User: What is the target, and where is its site?

Expert: It is an archaeal protein from unclassified Theionarchaea, annotated as containing a condensin complex subunit 1 C-terminal domain. The site spans several helices and neighboring loops.

User: Here is the target sequence, possibly a single domain: MNTLLRELSGGNLRSDGKADEVAERVMKTPQLLPKLIEGLAEPDEVIRGRTALALEKISQSNPELLEGCIPQFIERALTDDVPTVKWHLAIILGNVPLKRETDAVVSTLFHLLKDESVFVKSWSIVSLTILGREYKRKRKDIREEITLLKHDGSITVRKKVRKALTILQNENEPLPTGWSKAEGSKA

The starting design is a 65-residue minibinder: DELMEIVFDFLYEGSISEQEFMRRLREANPGFSPATIKAIFEATEQLTDGEITMEEFVAKSMAAL

Predicted complex (target, then binder):
Amino acid sequence: MNTLLRELSGGNLRSDGKADEVAERVMKTPQLLPKLIEGLAEPDEVIRGRTALALEKISQSNPELLEGCIPQFIERALTDDVPTVKWHLAIILGNVPLKRETDAVVSTLFHLLKDESVFVKSWSIVSLTILGREYKRKRKDIREEITLLKHDGSITVRKKVRKALTILQNENEPLPTGWSKAEGSKA
Amino acid sequence: DELMEIVFDFLYEGSISEQEFMRRLREANPGFSPATIKAIFEATEQLTDGEITMEEFVAKSMAAL
């Protein structure tokens, strides 16, 4: 375990630990990014969760730094069973500029729509909505997949679905302020 | 305290469904008013909309008690 990841260890996932400080350090010194990415593979779920949180903070401020890491985000989002890890990755996948990975990212988020966690489902809907606005060729498939949760057992998920479908059906409908974090940082 | 554990089990661990979350909230605090329950769900919606941080969610939930 490298020195950077030691700052993310200890306690439980009810605490962010030093995720903010680690994210700031990596943004100042991007050469540290590969060492942070190693945290996604750590056996300790506290380190994995705080790693995903630090990466999410980077995706909010400097999403372009993460463009080379999308395959690792996809792999972890599809294989991790910790909801905190999965929903941070869901947010990241909606924030990072995509090129060749667009189909794989959309498919990954479709997988996450089937998660048991309300928060994994909710953030996956948010990110899919962002991608459906940005990547018109995926919009129809995204709209159809989100519609499958129209009658989800969770009130939170059903409200998120209604909001997302309104946004995807009307190009002039604004994204909620908290959904489009990367857009704010690039203004 | 017991409410805080129920909230964290729902949010961070994802170990309980929204229905189970509501059931446990009612069991732990049967005297909670409908207004208190509504405030907690409004804070949950704000959290999942990115309008508030986790720290703000905890503060709002505690204040609703």

Expert: All structures and binding effects here are computed, not measured. Each set of binder changes is made on the working design, the best so far, and compared with it.

User: What happens with glutamate 13 to aspartate, leucine 47 to threonine and glycine 50 to leucine?

Expert: The predicted effect is neutral, so the starting design stays. The binder sits differently: Asp13 hydrogen-bonds through backbone to target Arg14, while position 47 loses its packing against target Phe119 and Leu50 finds no stable partner.

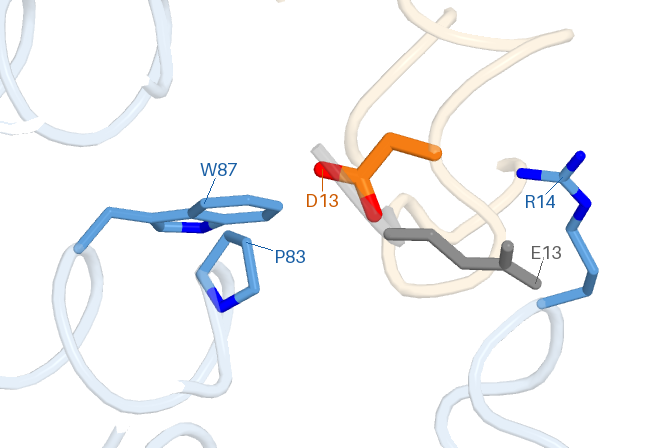
Glutamate 13 to aspartate near target Arg14, Pro83 and Trp87, with the old side chain gray, the new orange and target residues blue. Each close-up shows one of several predicted models, with close polar atoms joined by dashes; the description keeps to bonds found in a majority of the models.

User: And aspartate 1 to serine?

Expert: Computed binding goes up, and Ser1 enters the working design. Neither terminal residue keeps hold of the target, so contacts don't explain the gain.

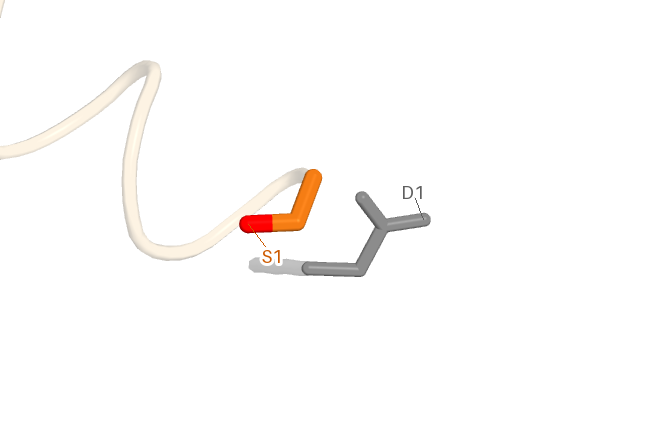
Aspartate 1 to serine, with no target residue close enough to draw.

User: What about threonine 48 to leucine, in helix 3?

Expert: This is predicted to impair binding severely, leaving no reliable placement. Thr48 packs against target Phe119 and Ser122 and hydrogen-bonds to target Lys160. Leucine is bulkier and lacks the hydroxyl, which may matter in this background.

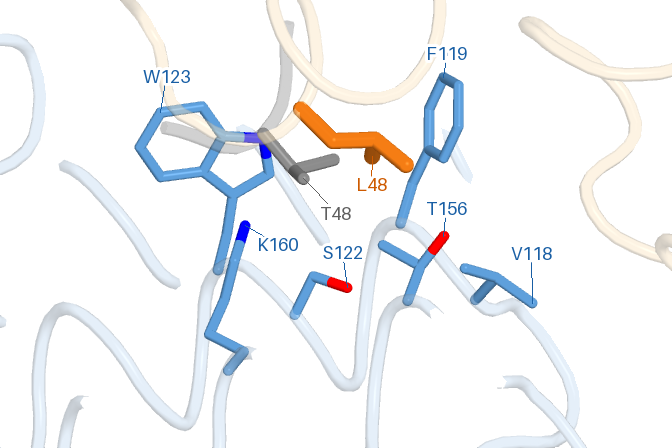
Threonine 48 to leucine near target Phe119, Ser122 and Lys160.

User: Glutamate 5 to leucine with glutamate 18 to glutamine?

Expert: Computed binding drops sharply, and the binder's position becomes uncertain. Glu5 forms a salt bridge with target Arg14, which leucine cannot do; Glu18 only grazes target Gly153 and Ile155. Either lost charge could be responsible.

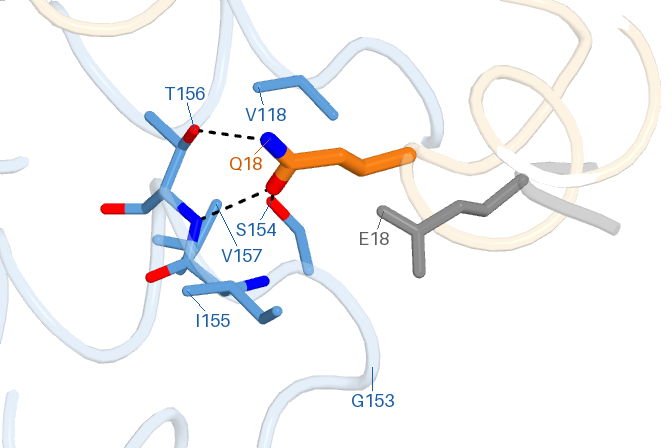
Glutamate 18 to glutamine near target Gly153, Ser154, Ile155 and Thr156.

User: How does glutamate 45 to valine fare?

Expert: The predicted effect is strongly negative, with no dependable bound arrangement. Valine cannot replace this helix 3 glutamate's salt bridge to target Lys159, suggesting that the charge pair matters.

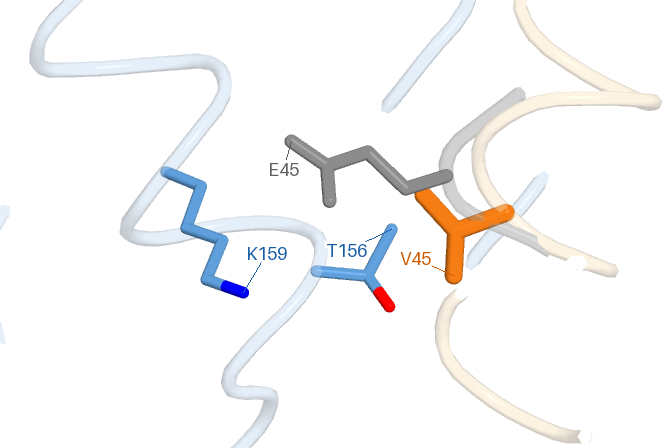
Glutamate 45 to valine near target Thr156 and Lys159.

User: Suppose we combine phenylalanine 10 to tyrosine, threonine 48 to leucine and methionine 54 to arginine?

Expert: Computed binding goes down. Position 10 shifts from target Val118 to Phe119, and Leu48 trades target Ser122 for Thr156, which binder Thr44 stops touching. Arg54 gains a salt bridge to target Asp16 and a hydrogen bond to target Leu13's backbone, but the set is dropped.

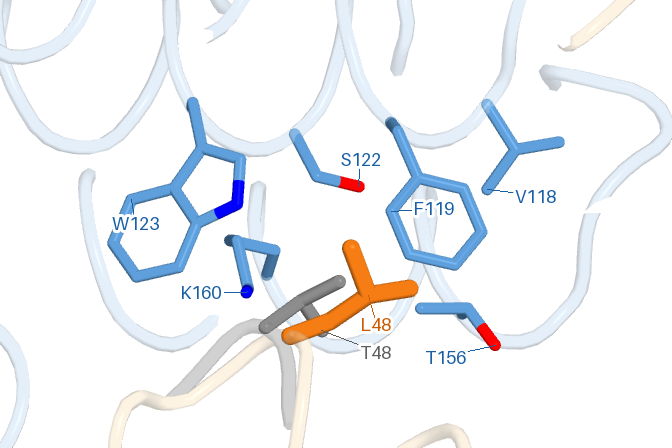
Threonine 48 to leucine near target Phe119, Thr156 and Lys160.

User: Leucine 11 to threonine, in helix 1?

Expert: A large loss of binding is predicted, with no convincing placement. Leu11 rests against target Phe119, and smaller, polar threonine probably covers that ring poorly.

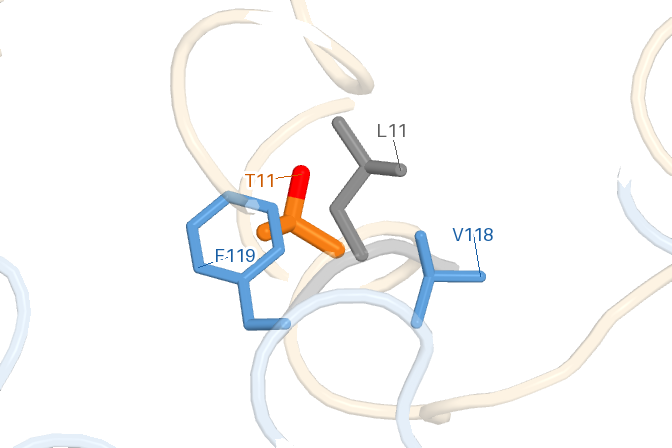
Leucine 11 to threonine, overlaid on the earlier design's pose, near target Val118 and Phe119.

User: What does glutamate 13 to aspartate do alone?

Expert: It is predicted to impair binding. Both residues merely brush target Pro83, so contacts offer no explanation. Ser1 remains the only change kept.

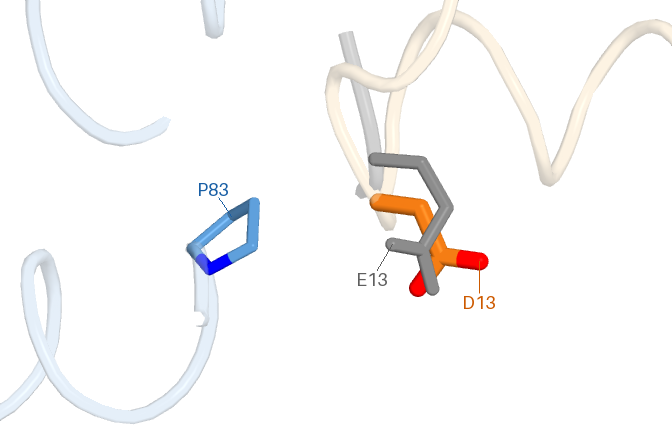
Glutamate 13 to aspartate near target Pro83.

User: And phenylalanine 41 to leucine, threonine 48 to leucine and methionine 54 to arginine?

Expert: The predicted effect is positive, and all three join the working design. Leu48 keeps threonine's packing partners and adds target Val118, Trp123 and Thr156. Arg54 pairs with target Asp16, beyond methionine's glancing contacts, while Leu41 only skims target Ile155. Binder Gly14 and Glu18 gain backbone hydrogen bonds with target Ser117 and Thr156, respectively. Leu48's fit seems to depend on the accompanying changes, and none earns sole credit.

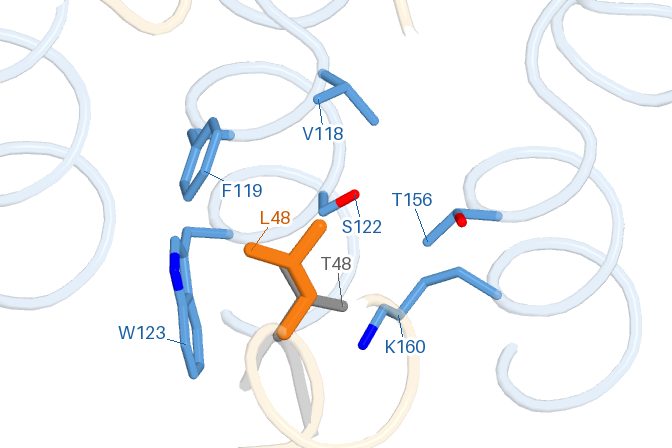
Threonine 48 to leucine near target Val118, Phe119, Ser122 and Trp123.

User: Phenylalanine 10 to lysine with aspartate 49 to valine?

Expert: Computed binding falls steeply, and no trustworthy pose emerges. Phe10 covers target Val118 and Phe119, a greasy surface ill suited to a charge. Asp49 pairs with target Lys160 and Lys163 and hydrogen-bonds to target Trp179, which valine's side chain cannot do. Either change could be costly.

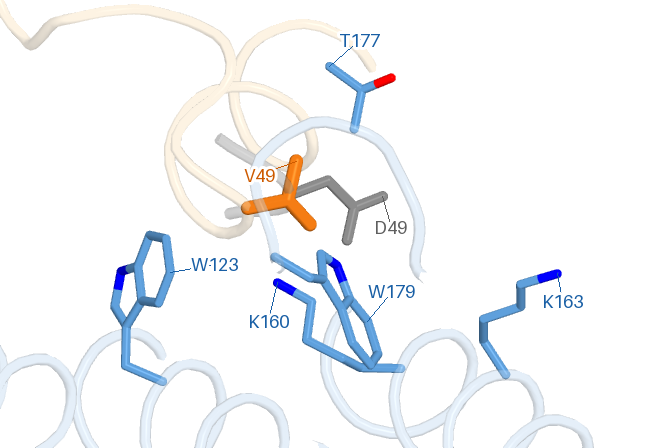
Aspartate 49 to valine near target Lys160, Lys163 and Trp179.

User: What about phenylalanine 8 to tyrosine, glutamate 18 to arginine and aspartate 49 to asparagine?

Expert: Together they are predicted to impair binding greatly, leaving the placement unresolved. Phe8 leans on target Arg14, and Glu18 hydrogen-bonds to target Ser154, Ile155 and Thr156. Arginine probably disrupts that network, and asparagine lacks the charge for Asp49's salt bridges, but the effects are inseparable.

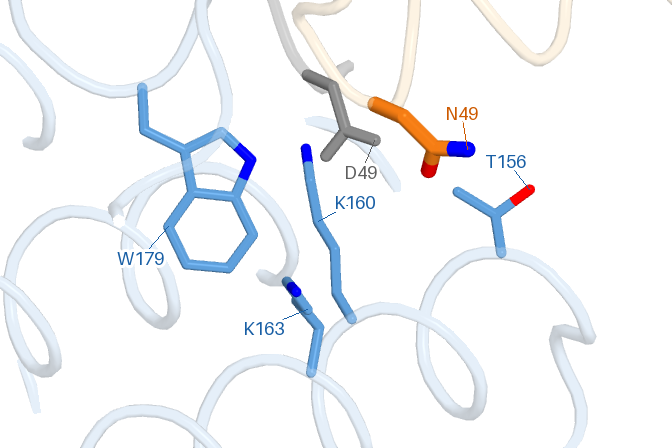
Aspartate 49 to asparagine near target Lys160, Lys163 and Trp179.

User: Serine 15 to leucine with leucine 48 to methionine?

Expert: The predicted effect is very negative. Loop position 15 loses its faint touch on target Pro83, and Met48 misses target Ser122 and Trp123. Binder Phe10, Gly14 and Thr44 each lose a contact too. Unbranched methionine may fit less snugly, though Leu15 could also contribute.

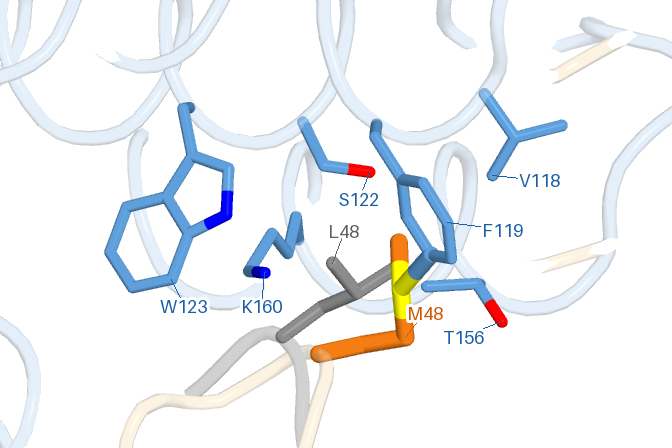
Leucine 48 to methionine near target Phe119, Ser122 and Trp123.

User: How about glutamine 19 to arginine, glutamate 45 to aspartate and aspartate 49 to serine?

Expert: Computed binding goes far down. Position 19 still just grazes target Gly153. The shorter Asp45 keeps target Lys159 but loses Lys163. Ser49 hydrogen-bonds to target Lys160 and Trp179 but forms no salt bridges, and binder Leu48 leaves target Trp123. Weaker charge pairing is a plausible cause.

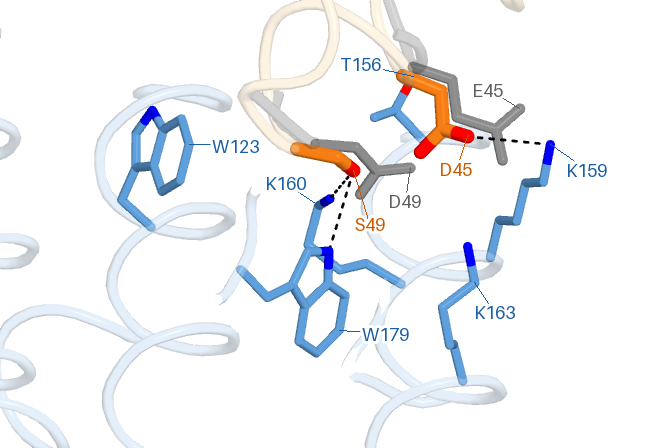
Aspartate 49 to serine and glutamate 45 to aspartate near target Lys159, Lys160, Lys163 and Trp179.

User: Phenylalanine 10 to valine with threonine 44 to serine?

Expert: This pair is predicted to impair binding heavily, and the binder has no settled position. Phe10 packs against target Val118 and Phe119, and Thr44 against target Thr156. Both side chains shrink, possibly leaving gaps.

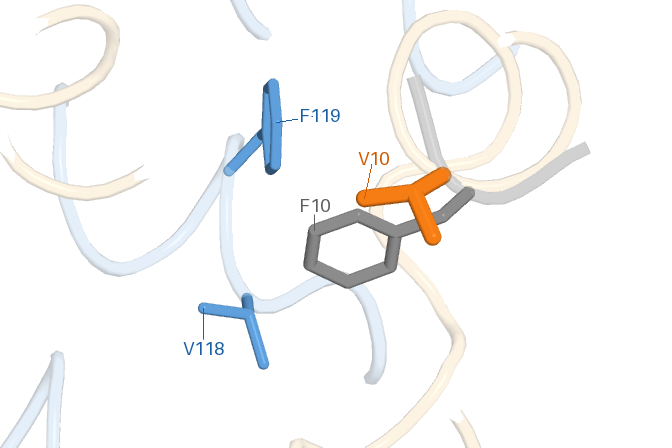
Phenylalanine 10 to valine near target Val118 and Phe119.

User: Leucine 11 to isoleucine?

Expert: This is predicted to improve binding, and the working design takes Ile11. Both residues pack against target Phe119, so contacts don't distinguish them. Unlike threonine, isoleucine preserves leucine's size and nonpolar character, and its shape may fit better.

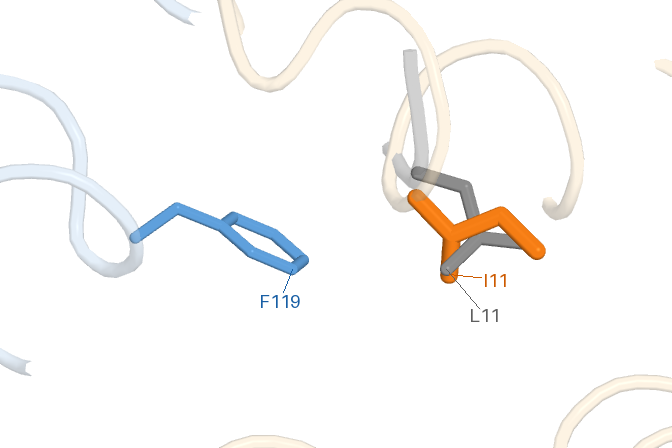
Leucine 11 to isoleucine near target Phe119.

User: And tyrosine 12 to glutamine?

Expert: Computed binding declines substantially. Either helix 1 residue lies against target Leu13 and Arg14, so the partners alone don't explain it. A broad aromatic ring may cover them better.

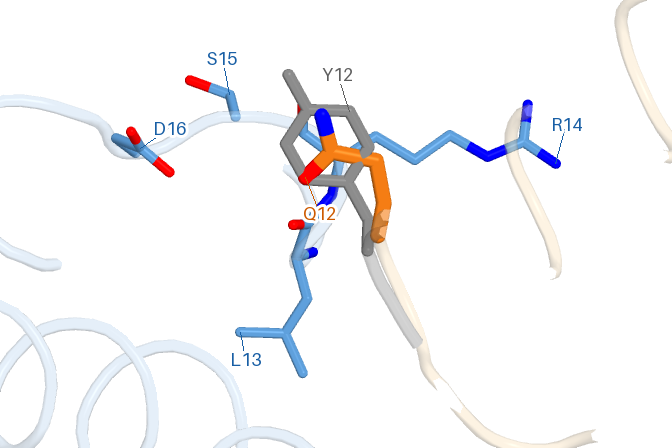
Tyrosine 12 to glutamine near target Leu13 and Arg14.

User: What about phenylalanine 10 to tyrosine with lysine 38 to glutamate?

Expert: The predicted effect is positive, and both changes are kept. Tyr10 retains target Phe119 but loses Val118, and position 38 has no lasting contact either way. Binder Leu41 now packs against target Ile155, while Leu47 leaves target Phe119, and Leu48 leaves target Val118 and Thr156. These contacts don't readily explain the gain, and neither change is isolated.

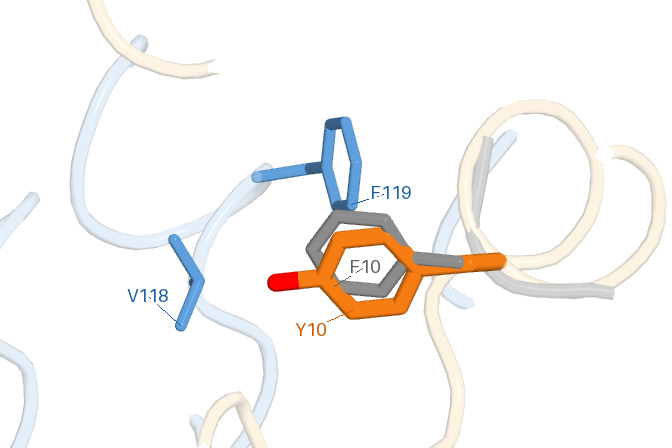
Phenylalanine 10 to tyrosine near target Val118 and Phe119.

User: Which design is best overall?

Expert: That last one, carrying Ser1, Tyr10, Ile11, Glu38, Leu41, Leu48 and Arg54. It is predicted to bind far better than the start, with a confidently modelled interface.

Its sequence is: SELMEIVFDYIYEGSISEQEFMRRLREANPGFSPATIEAILEATEQLLDGEITREEFVAKSMAAL

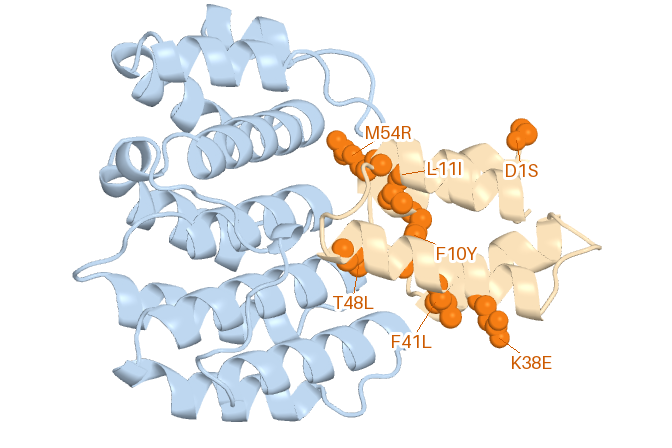
The final complex, with the target pale blue, the binder pale orange and side chains that differ from the start as orange spheres.

User: So what does this target want from a binder?

Expert: The predictions favor nonpolar cover for target Phe119: an aromatic ring at binder position 10, isoleucine at 11 and leucine at 48, the last only alongside Leu41 and Arg54. Binder Tyr12 lies against target Leu13 and Arg14, and binder Thr44 against target Thr156.

Around this core they favor complementary charges. Binder Glu45 and Asp49 meet target Lys159, Lys160 and Lys163; binder Glu5 and Asp9 meet target Arg14; and binder Arg54 meets target Asp16. Binder Glu18 hydrogen-bonds to target Ser154, Ile155 and Thr156.

They disfavor threonine at binder position 11, glutamine at 12 and valine at 45. Losing the ring at 10 or the acids at 5, 18 and 49 also looks risky, though that evidence comes only from combined changes.